Scientist: The target is a bacterial thioesterase domain-containing protein, and its site places hydrophobic strand residues among charged side chains, beside an acidic loop. How can an antibody Fv cover the greasy parts while satisfying the charges?

The target sequence is: MEKVINRPIPKDTLMEALGIQIVELNEQRVVAVMPISRANRQPFGMLHGGASVALAETVASVGTYNLINQDSQQAVGLEINANHIRAKRDGSVKAIATPLHKGRTTMVWDIKITDEDEQLICVSRCTMAVINIK

The starting Fv is: VH: EVQLVQSGAEVKKPGESLKISCKGSGYTYTDEEVGWVRQMPGKGLEWMGIIHIVISTKRYSPSFQGQVTISADKSITTAYLQWSSLKASDTAMYYCARRLYGEHAYFEHWGQGTLVTVSS VL: DIVMTQTPLSSPVTLGQPASISCRSSQSLVQDNGKNRLYWLQQRPGQPPRLLIYEASNRASGVPDRFSGSGAGTDFTLKISRVEAEDVGVYYCMQGKESPGTFGGGTKVEIK

Predicted starting complex, target first:
């Protein structure tokens, strides 16, 4: 648990491109932070709504992968929805994902994305499929 | 025990550079920020800026934007406050304070302060 | 920036008597989660600030129950039910609703 902050961002991934860092990972929730940067701004200089959705999908995927048998199962996205509440130009955002359902073949996550002062930026729900490999 | 330990007092001349530090210990990393607060002699508290230790994103009060640089080194849990060219008006006590996201108080833990004296 | 206005500037009190400190903000401090992002700090002479009250009304760890916070929105109050000698110092309110954070001007509590 305490070593999650020291995990390097996986190279050659969307997480690396967007600067998504997991800062808490356990069975109850996943927490990640993401800077607002040139990689994730929309044309008027605000955080791209799609970047918020990428962050939400990431924490749901990481959370699901943490809860499955990684030797025989894989987590894949099935559905995500989001409502964008506030614009943000600079700084960072934080996603907190909590499980709503931990099933054998699906997991559903509730994700809230806030700014540094806990103002709501985006709310999301993401369904992950759990599939067997081999 | 959570502790924020700041670097020692500094006596400087106008025009010199300075970097002071705030080292945190005694806690597990979560989503944390370290803020810097100025207190001029006999005056109140001024929020200068804040930095997220892990991703180094920072925000400044407009009064301090361009006047100081805040930085962090997450490998040693240390935040820094830096001037490129000190002025006599920078004479003050400087505090760091740790901000915890979501569950806890804003600035629950404070450093002991670093006195900076700038005089010719 | 949210402007924080504290009154009084000075509060001389007799030992054992109550003290009351007011803080007003230029905007509502209610955050999306319904909490008031208002904080009270105590600074004893020669010491760093110490958190007393978080989110308007919750005592921080180790703070005696003679300290209480109340209020919502734009109007907040810190009360000390019975002032003791160690309560001498300057008290500040601070908002954490938005960046930059801002402090009130301070209220000096002293024994008369």
């Amino acid at each position: 648990m305490e070593k999650v902050i020291n995990r390097p961002i996986p190279k050659d991934t969307l997480m690396e491109a967007l600067g998504i860092q997991i800062v808490e990972l356990n069975e109850q929730r996943v927490v990640a932070v993401m800077p607002i940067s040139r990689a994730n701004r929309q044309p008027f200089g605000m955080l791209h709504g799609g970047a918020s959705v990428a962050l939400a999908e990431t924490v749901a995927s990481v959370g699901t992968y943490n809860l499955i048998n990684q030797d025989s199962q894989q987590a894949v996205g099935l559905e995500i929805n989001a409502n964008h509440i506030r614009a943000k130009r600079d700084g960072s955002v934080k996603a907190i994902a909590t499980p709503l359902h931990k099933g054998r073949t699906t997991m559903v996550w509730d994700i809230k994305i806030t700014d540094e002062d806990e103002q709501l930026i985006c709310v999301s729900r993401c369904t992950m499929a759990v599939i067997n490999i081999k | 025990e959570v502790q924020l330990v700041q670097s020692g007092a500094e006596v400087k001349k106008p025009g010199e550079s300075l970097k002071i530090s705030c080292k945190g210990s005694g806690y597990t990393y979560t989503d944390e920020e370290v803020g810097w607060v100025r207190q001029m002699p006999g005056k109140g508290l001024e929020w200068m800026g804040i930095i997220h230790i892990v991703i180094s994103t920072k925000r400044y009060s407009p009064s301090f934007q361009g006047q100081v640089t805040i930085s962090a080194d997450k490998s040693i849990t240390t935040a820094y406050l830096q001037w490129s060219s000190l002025k006599a008006s920078d004479t003050a006590m400087y505090y760091c304070a740790r901000r915890l996201y979501g569950e806890h108080a804003y600035f629950e833990h404070w450093g002991q302060g670093t006195l900076v004296t700038v005089s010719s | 920036d949210i402007v924080m206005t504290q009154t009084p500037l000075s509060s001389p009190v007799t030992l054992g008597q109550p003290a009351s400190i007011s803080c007003r903000s230029s905007q509502s401090l209610v955050q999306d989660n319904g909490k008031n992002r208002l904080y009270w700090l105590q600074q004893r002479p020669g010491q760093p600030p110490r958190l007393l009250i978080y989110e308007a009304s919750n005592r921080a760890s180790g703070v005696p129950d003679r300290f209480s916070g109340s209020g919502a929105g734009t109007d907040f109050t810190l009360k000390i039910s019975r002032v003791e000698a160690e309560d001498v110092g300057v008290y500040y309110c601070m908002q954490g609703k938005e960046s930059p954070g801002t402090f009130g001007g301070g209220t000096k509590v002293e024994i008369k």

Colleague: Every structure and every effect on binding we discuss is computed rather than measured. Numbering runs sequentially along each chain, and residues without a heavy-chain or light-chain label are the target's.

Scientist: What does heavy-chain Y101S + light-chain Q31L + light-chain S99T do?

Colleague: It scores far below the start. Originally, the tyrosine rests against K94, the glutamine hydrogen-bonds to the D117 backbone, and the serine also bonds to D117. The variant has no reliable pose, and this result alone cannot assign blame.

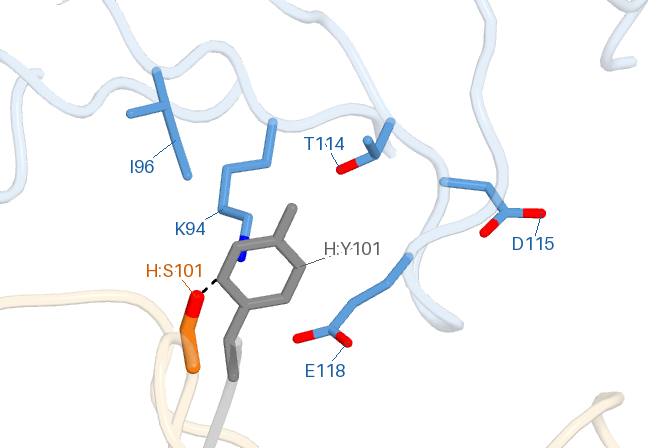
Heavy-chain Y101S near K94, I96 and E118, with the old side chain gray, the new orange and target residues blue. Throughout, dashed lines are the polar contacts of just the one model drawn; the discussion ignores those that don't recur across predictions.

Scientist: And heavy-chain Y29Q?

Colleague: The modelled interface improves, making this the best design so far. The tyrosine has no steady target contact, and the glutamine only grazes I5. Elsewhere, hydrogen bonds to S92 and the D117 backbone disappear, so the contacts don't explain the gain.

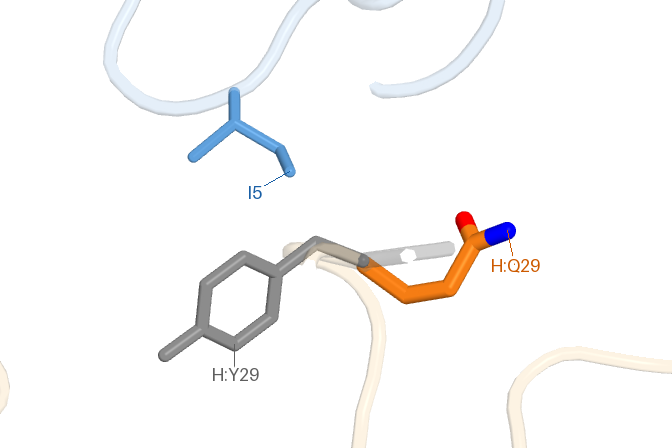
Heavy-chain Y29Q beside I5.

Scientist: Building on that, what about heavy-chain R59E?

Colleague: It is far inferior by the score. The arginine forms a salt bridge with E116. Glutamate probably repels that acidic loop, though the variant cannot be placed with confidence.

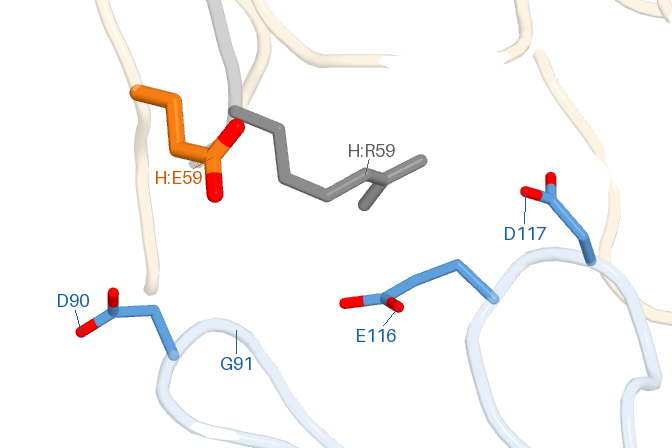
Heavy-chain R59E with D90, E116 and D117.

Scientist: How does heavy-chain E33F + heavy-chain H52N + light-chain S99T fare?

Colleague: It scores about level and is not kept. Phenylalanine lies more fully against E116 than glutamate does, asparagine skims V33 like the histidine, and threonine preserves serine's hydrogen bonds to D117. Keeping a small hydroxyl side chain there appears acceptable.

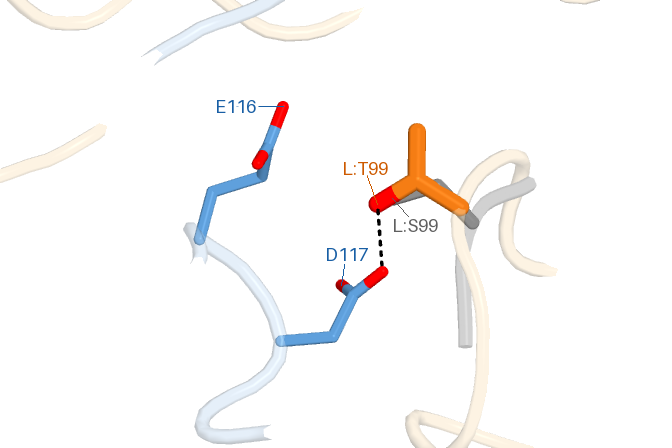
Light-chain S99T beside E116 and D117.

Scientist: What happens with light-chain Q31L alone?

Colleague: The modelled interface deteriorates sharply, leaving no dependable pose. Glutamine bonds to the D117 backbone while lying along E118 and Q119, and leucine's side chain cannot hydrogen-bond. This substitution could by itself account for the first variant's fall.

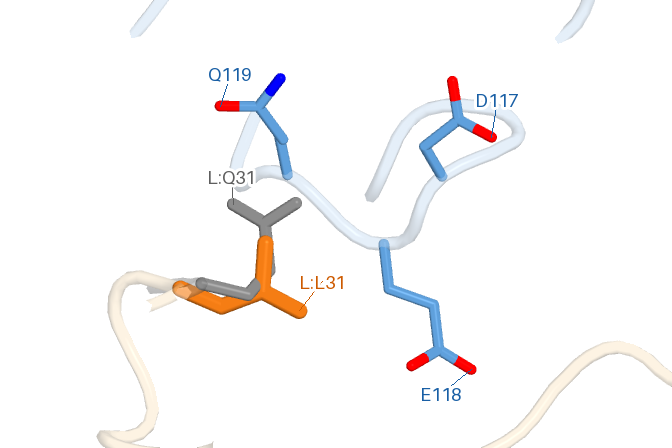
Light-chain Q31L with D117, E118 and Q119.

Scientist: And light-chain S99K?

Colleague: It scores far below the best design so far, with no trustworthy pose. Serine engages D117 through both backbone and side chain. Lysine offers a complementary charge, but I infer it is too long for a spot that accepts serine or threonine.

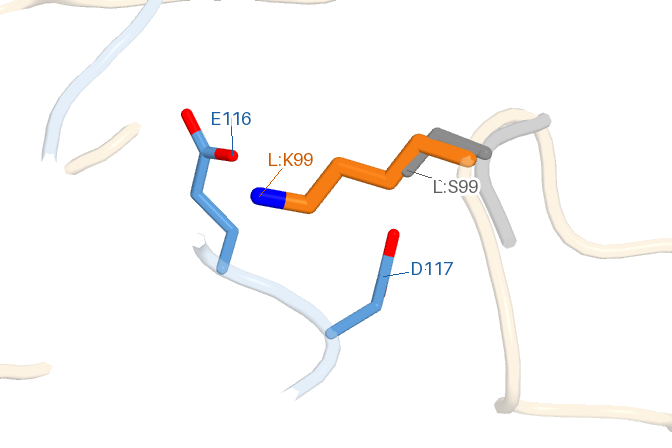
Light-chain S99K laid onto the earlier design's pose, near E116 and D117.

Scientist: What about heavy-chain E33F+Y101G+H104T?

Colleague: The score is essentially unchanged, so these are left behind. Phenylalanine again meets E116, glycine trades tyrosine's packing against K94 for a backbone hydrogen bond, and threonine loses histidine's faint touch on E118. The tyrosine ring seems dispensable, at least in this combination.

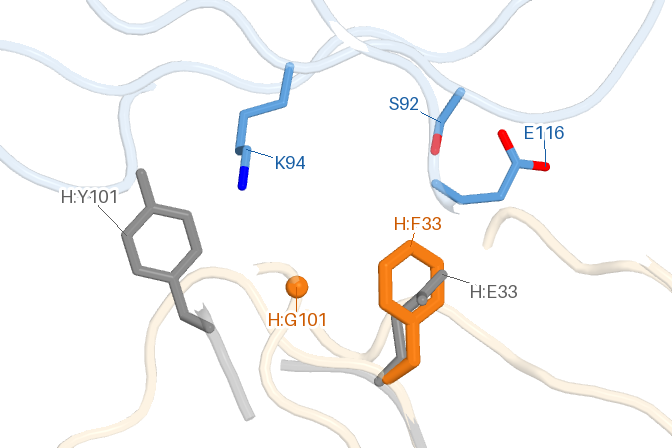
Heavy-chain Y101G+E33F with S92, K94 and E116, the old binder laid onto the new pose.

Scientist: What does heavy-chain E103Y do?

Colleague: It roughly ties and is not adopted. Glutamate forms a salt bridge with R29 and contacts E118, whereas tyrosine only brushes those residues and E24. Either the bridge contributes little, or a new contact between heavy-chain I55 and Q21 may compensate.

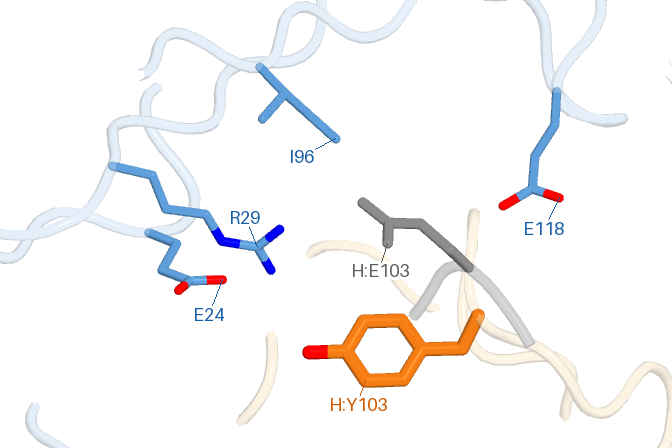
Heavy-chain E103Y among E24, R29, I96 and E118.

Scientist: And heavy-chain T57V+Y101G+G102V?

Colleague: This variant is superior by the score and becomes the best design so far. Heavy-chain V57 keeps threonine's contacts with P35, G91 and S92, while heavy-chain G101 retains only a trace of the K94 contact. Heavy-chain V102, replacing a glycine that hardly reaches E118, settles against R29, V31 and I96. Covering that largely hydrophobic patch plausibly helps, although no substitution is isolated here.

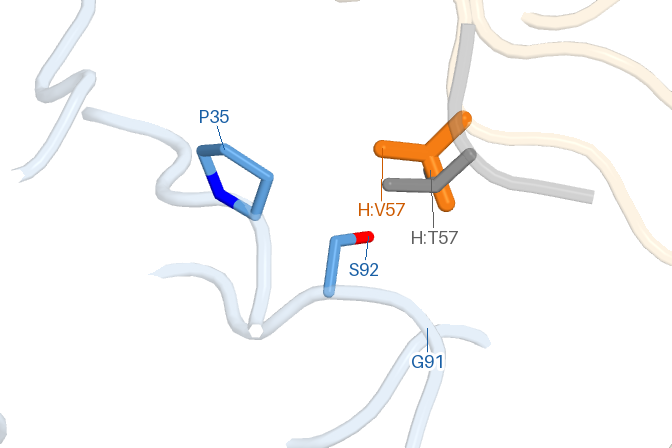
Heavy-chain T57V with P35, G91 and S92.

Scientist: From that design, how does heavy-chain E32F do?

Colleague: It scores below it. Neither side chain holds a steady target contact, and light-chain R37 even regains a hydrogen bond to the D117 backbone. The contacts leave this loss unexplained.

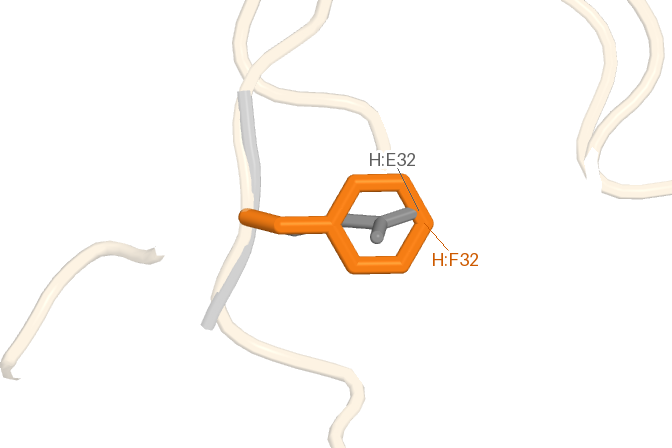
Heavy-chain E32F, with no target residue close enough to draw.

Scientist: What about heavy-chain E33K?

Colleague: The modelled interface deteriorates. Lysine bonds to the backbone of E116, which glutamate merely grazes, but heavy-chain R59 loses its packing against E116 and heavy-chain V102 loses V31. Since phenylalanine is tolerated in combinations, the trouble may be positive charge near the binder's arginines rather than size.

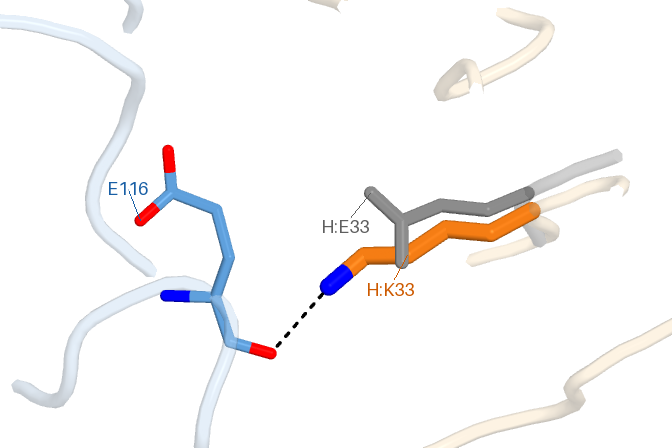
Heavy-chain E33K beside E116.

Scientist: And heavy-chain V57A?

Colleague: The score hardly moves, and valine stays. Alanine keeps G91 but gives up P35 and S92, while heavy-chain I55 picks up P35 and heavy-chain R59 adds a salt bridge to D117. Neighbours seem able to make up for a smaller residue.

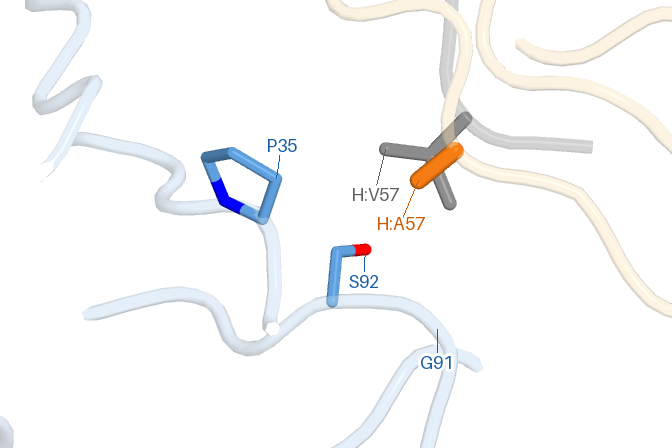
Heavy-chain V57A with P35, G91 and S92.

Scientist: What comes of light-chain R37L?

Colleague: By the score it is greatly inferior, and its pose is unresolved. Arginine lies against E118 and forms a salt bridge with it. Leucine presumably leaves that carboxylate without its countercharge.

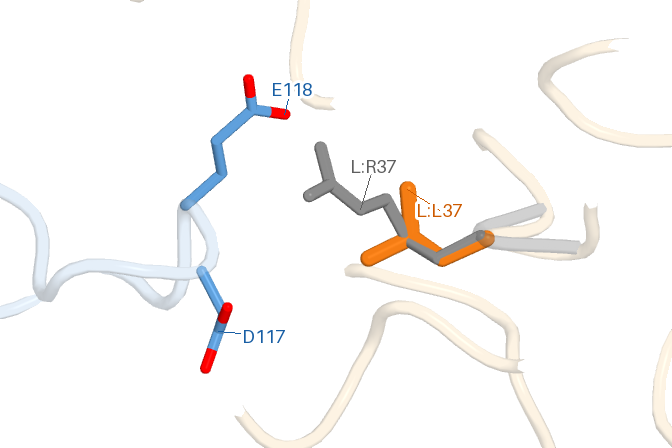
Light-chain R37L laid onto the earlier design's pose, near D117 and E118.

Scientist: How about heavy-chain V102G + heavy-chain E103A + light-chain D32Q?

Colleague: That scores below the best design so far. Glycine surrenders valine's contacts with R29, V31 and I96, while alanine, like the glutamate it replaces, only skims E118. Glutamine keeps aspartate's bond to the L120 backbone and adds contact with Q119, but loses the R86 salt bridge. The lost packing, the lost bridge or both could be responsible, and light-chain N33 also drops its bond to E118.

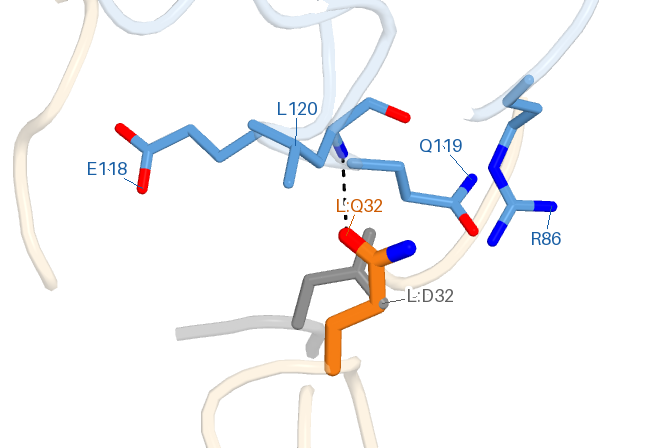
Light-chain D32Q with R86, Q119 and L120.

Scientist: And heavy-chain T30W?

Colleague: It is inferior by the score. Threonine lightly touches I5 and V23, whereas tryptophan leans on K3 and I5. However, heavy-chain V102 loses V31 and light-chain N33 loses its E118 bond, suggesting that bulk here disturbs the fit elsewhere.

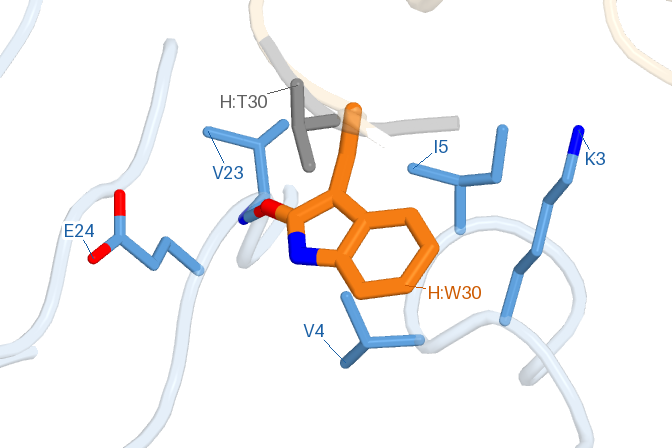
Heavy-chain T30W near K3, I5 and V23.

Scientist: Which design is best overall?

Colleague: The one carrying heavy-chain Y29Q+T57V+Y101G+G102V, with the light chain unchanged. It scores far above the start, and its predicted interface is moderately confident.

Its sequence is: VH: EVQLVQSGAEVKKPGESLKISCKGSGYTQTDEEVGWVRQMPGKGLEWMGIIHIVISVKRYSPSFQGQVTISADKSITTAYLQWSSLKASDTAMYYCARRLGVEHAYFEHWGQGTLVTVSS VL: DIVMTQTPLSSPVTLGQPASISCRSSQSLVQDNGKNRLYWLQQRPGQPPRLLIYEASNRASGVPDRFSGSGAGTDFTLKISRVEAEDVGVYYCMQGKESPGTFGGGTKVEIK

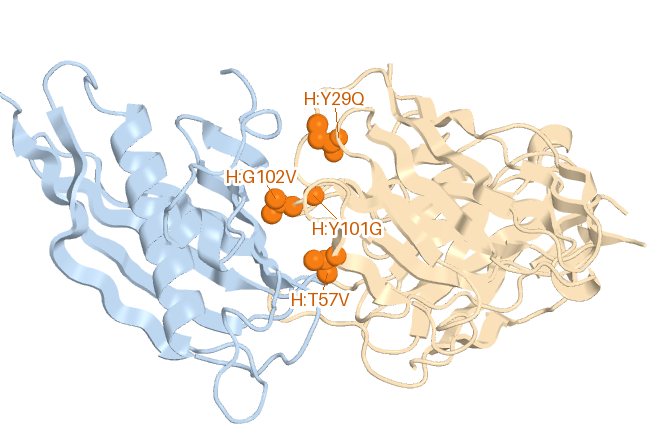
The whole final complex, with the target pale blue, the binder pale orange and side chains that differ from the start as orange spheres.

Scientist: So what does this target want from a binder?

Colleague: The predictions favor precise polar partners for the acidic loop: arginine at heavy-chain 59 for E116, arginine at light-chain 37 for E118, and glutamine at light-chain 31 with serine or threonine at light-chain 99 for D117. Heavy-chain R99 also pairs with D117, heavy-chain D31 with K94 and light-chain D32 with R86, though no variant isolates their contributions.

Over the strands, they favor compact hydrophobic side chains, with heavy-chain V102 covering V31 and I96 alongside a glycine at heavy-chain 101, and the untested heavy-chain I55 on V33. Heavy-chain 57 accepts valine or alanine. Glutamine is preferred to tyrosine at heavy-chain 29, for reasons that remain unclear.

They disfavor removing or reversing the positive charges facing the loop, leucine at light-chain 31, lysine at light-chain 99 or heavy-chain 33, and large aromatics at heavy-chain 30 or 32. Added charge or contact area seems worth little here if it disturbs the pairings already in place.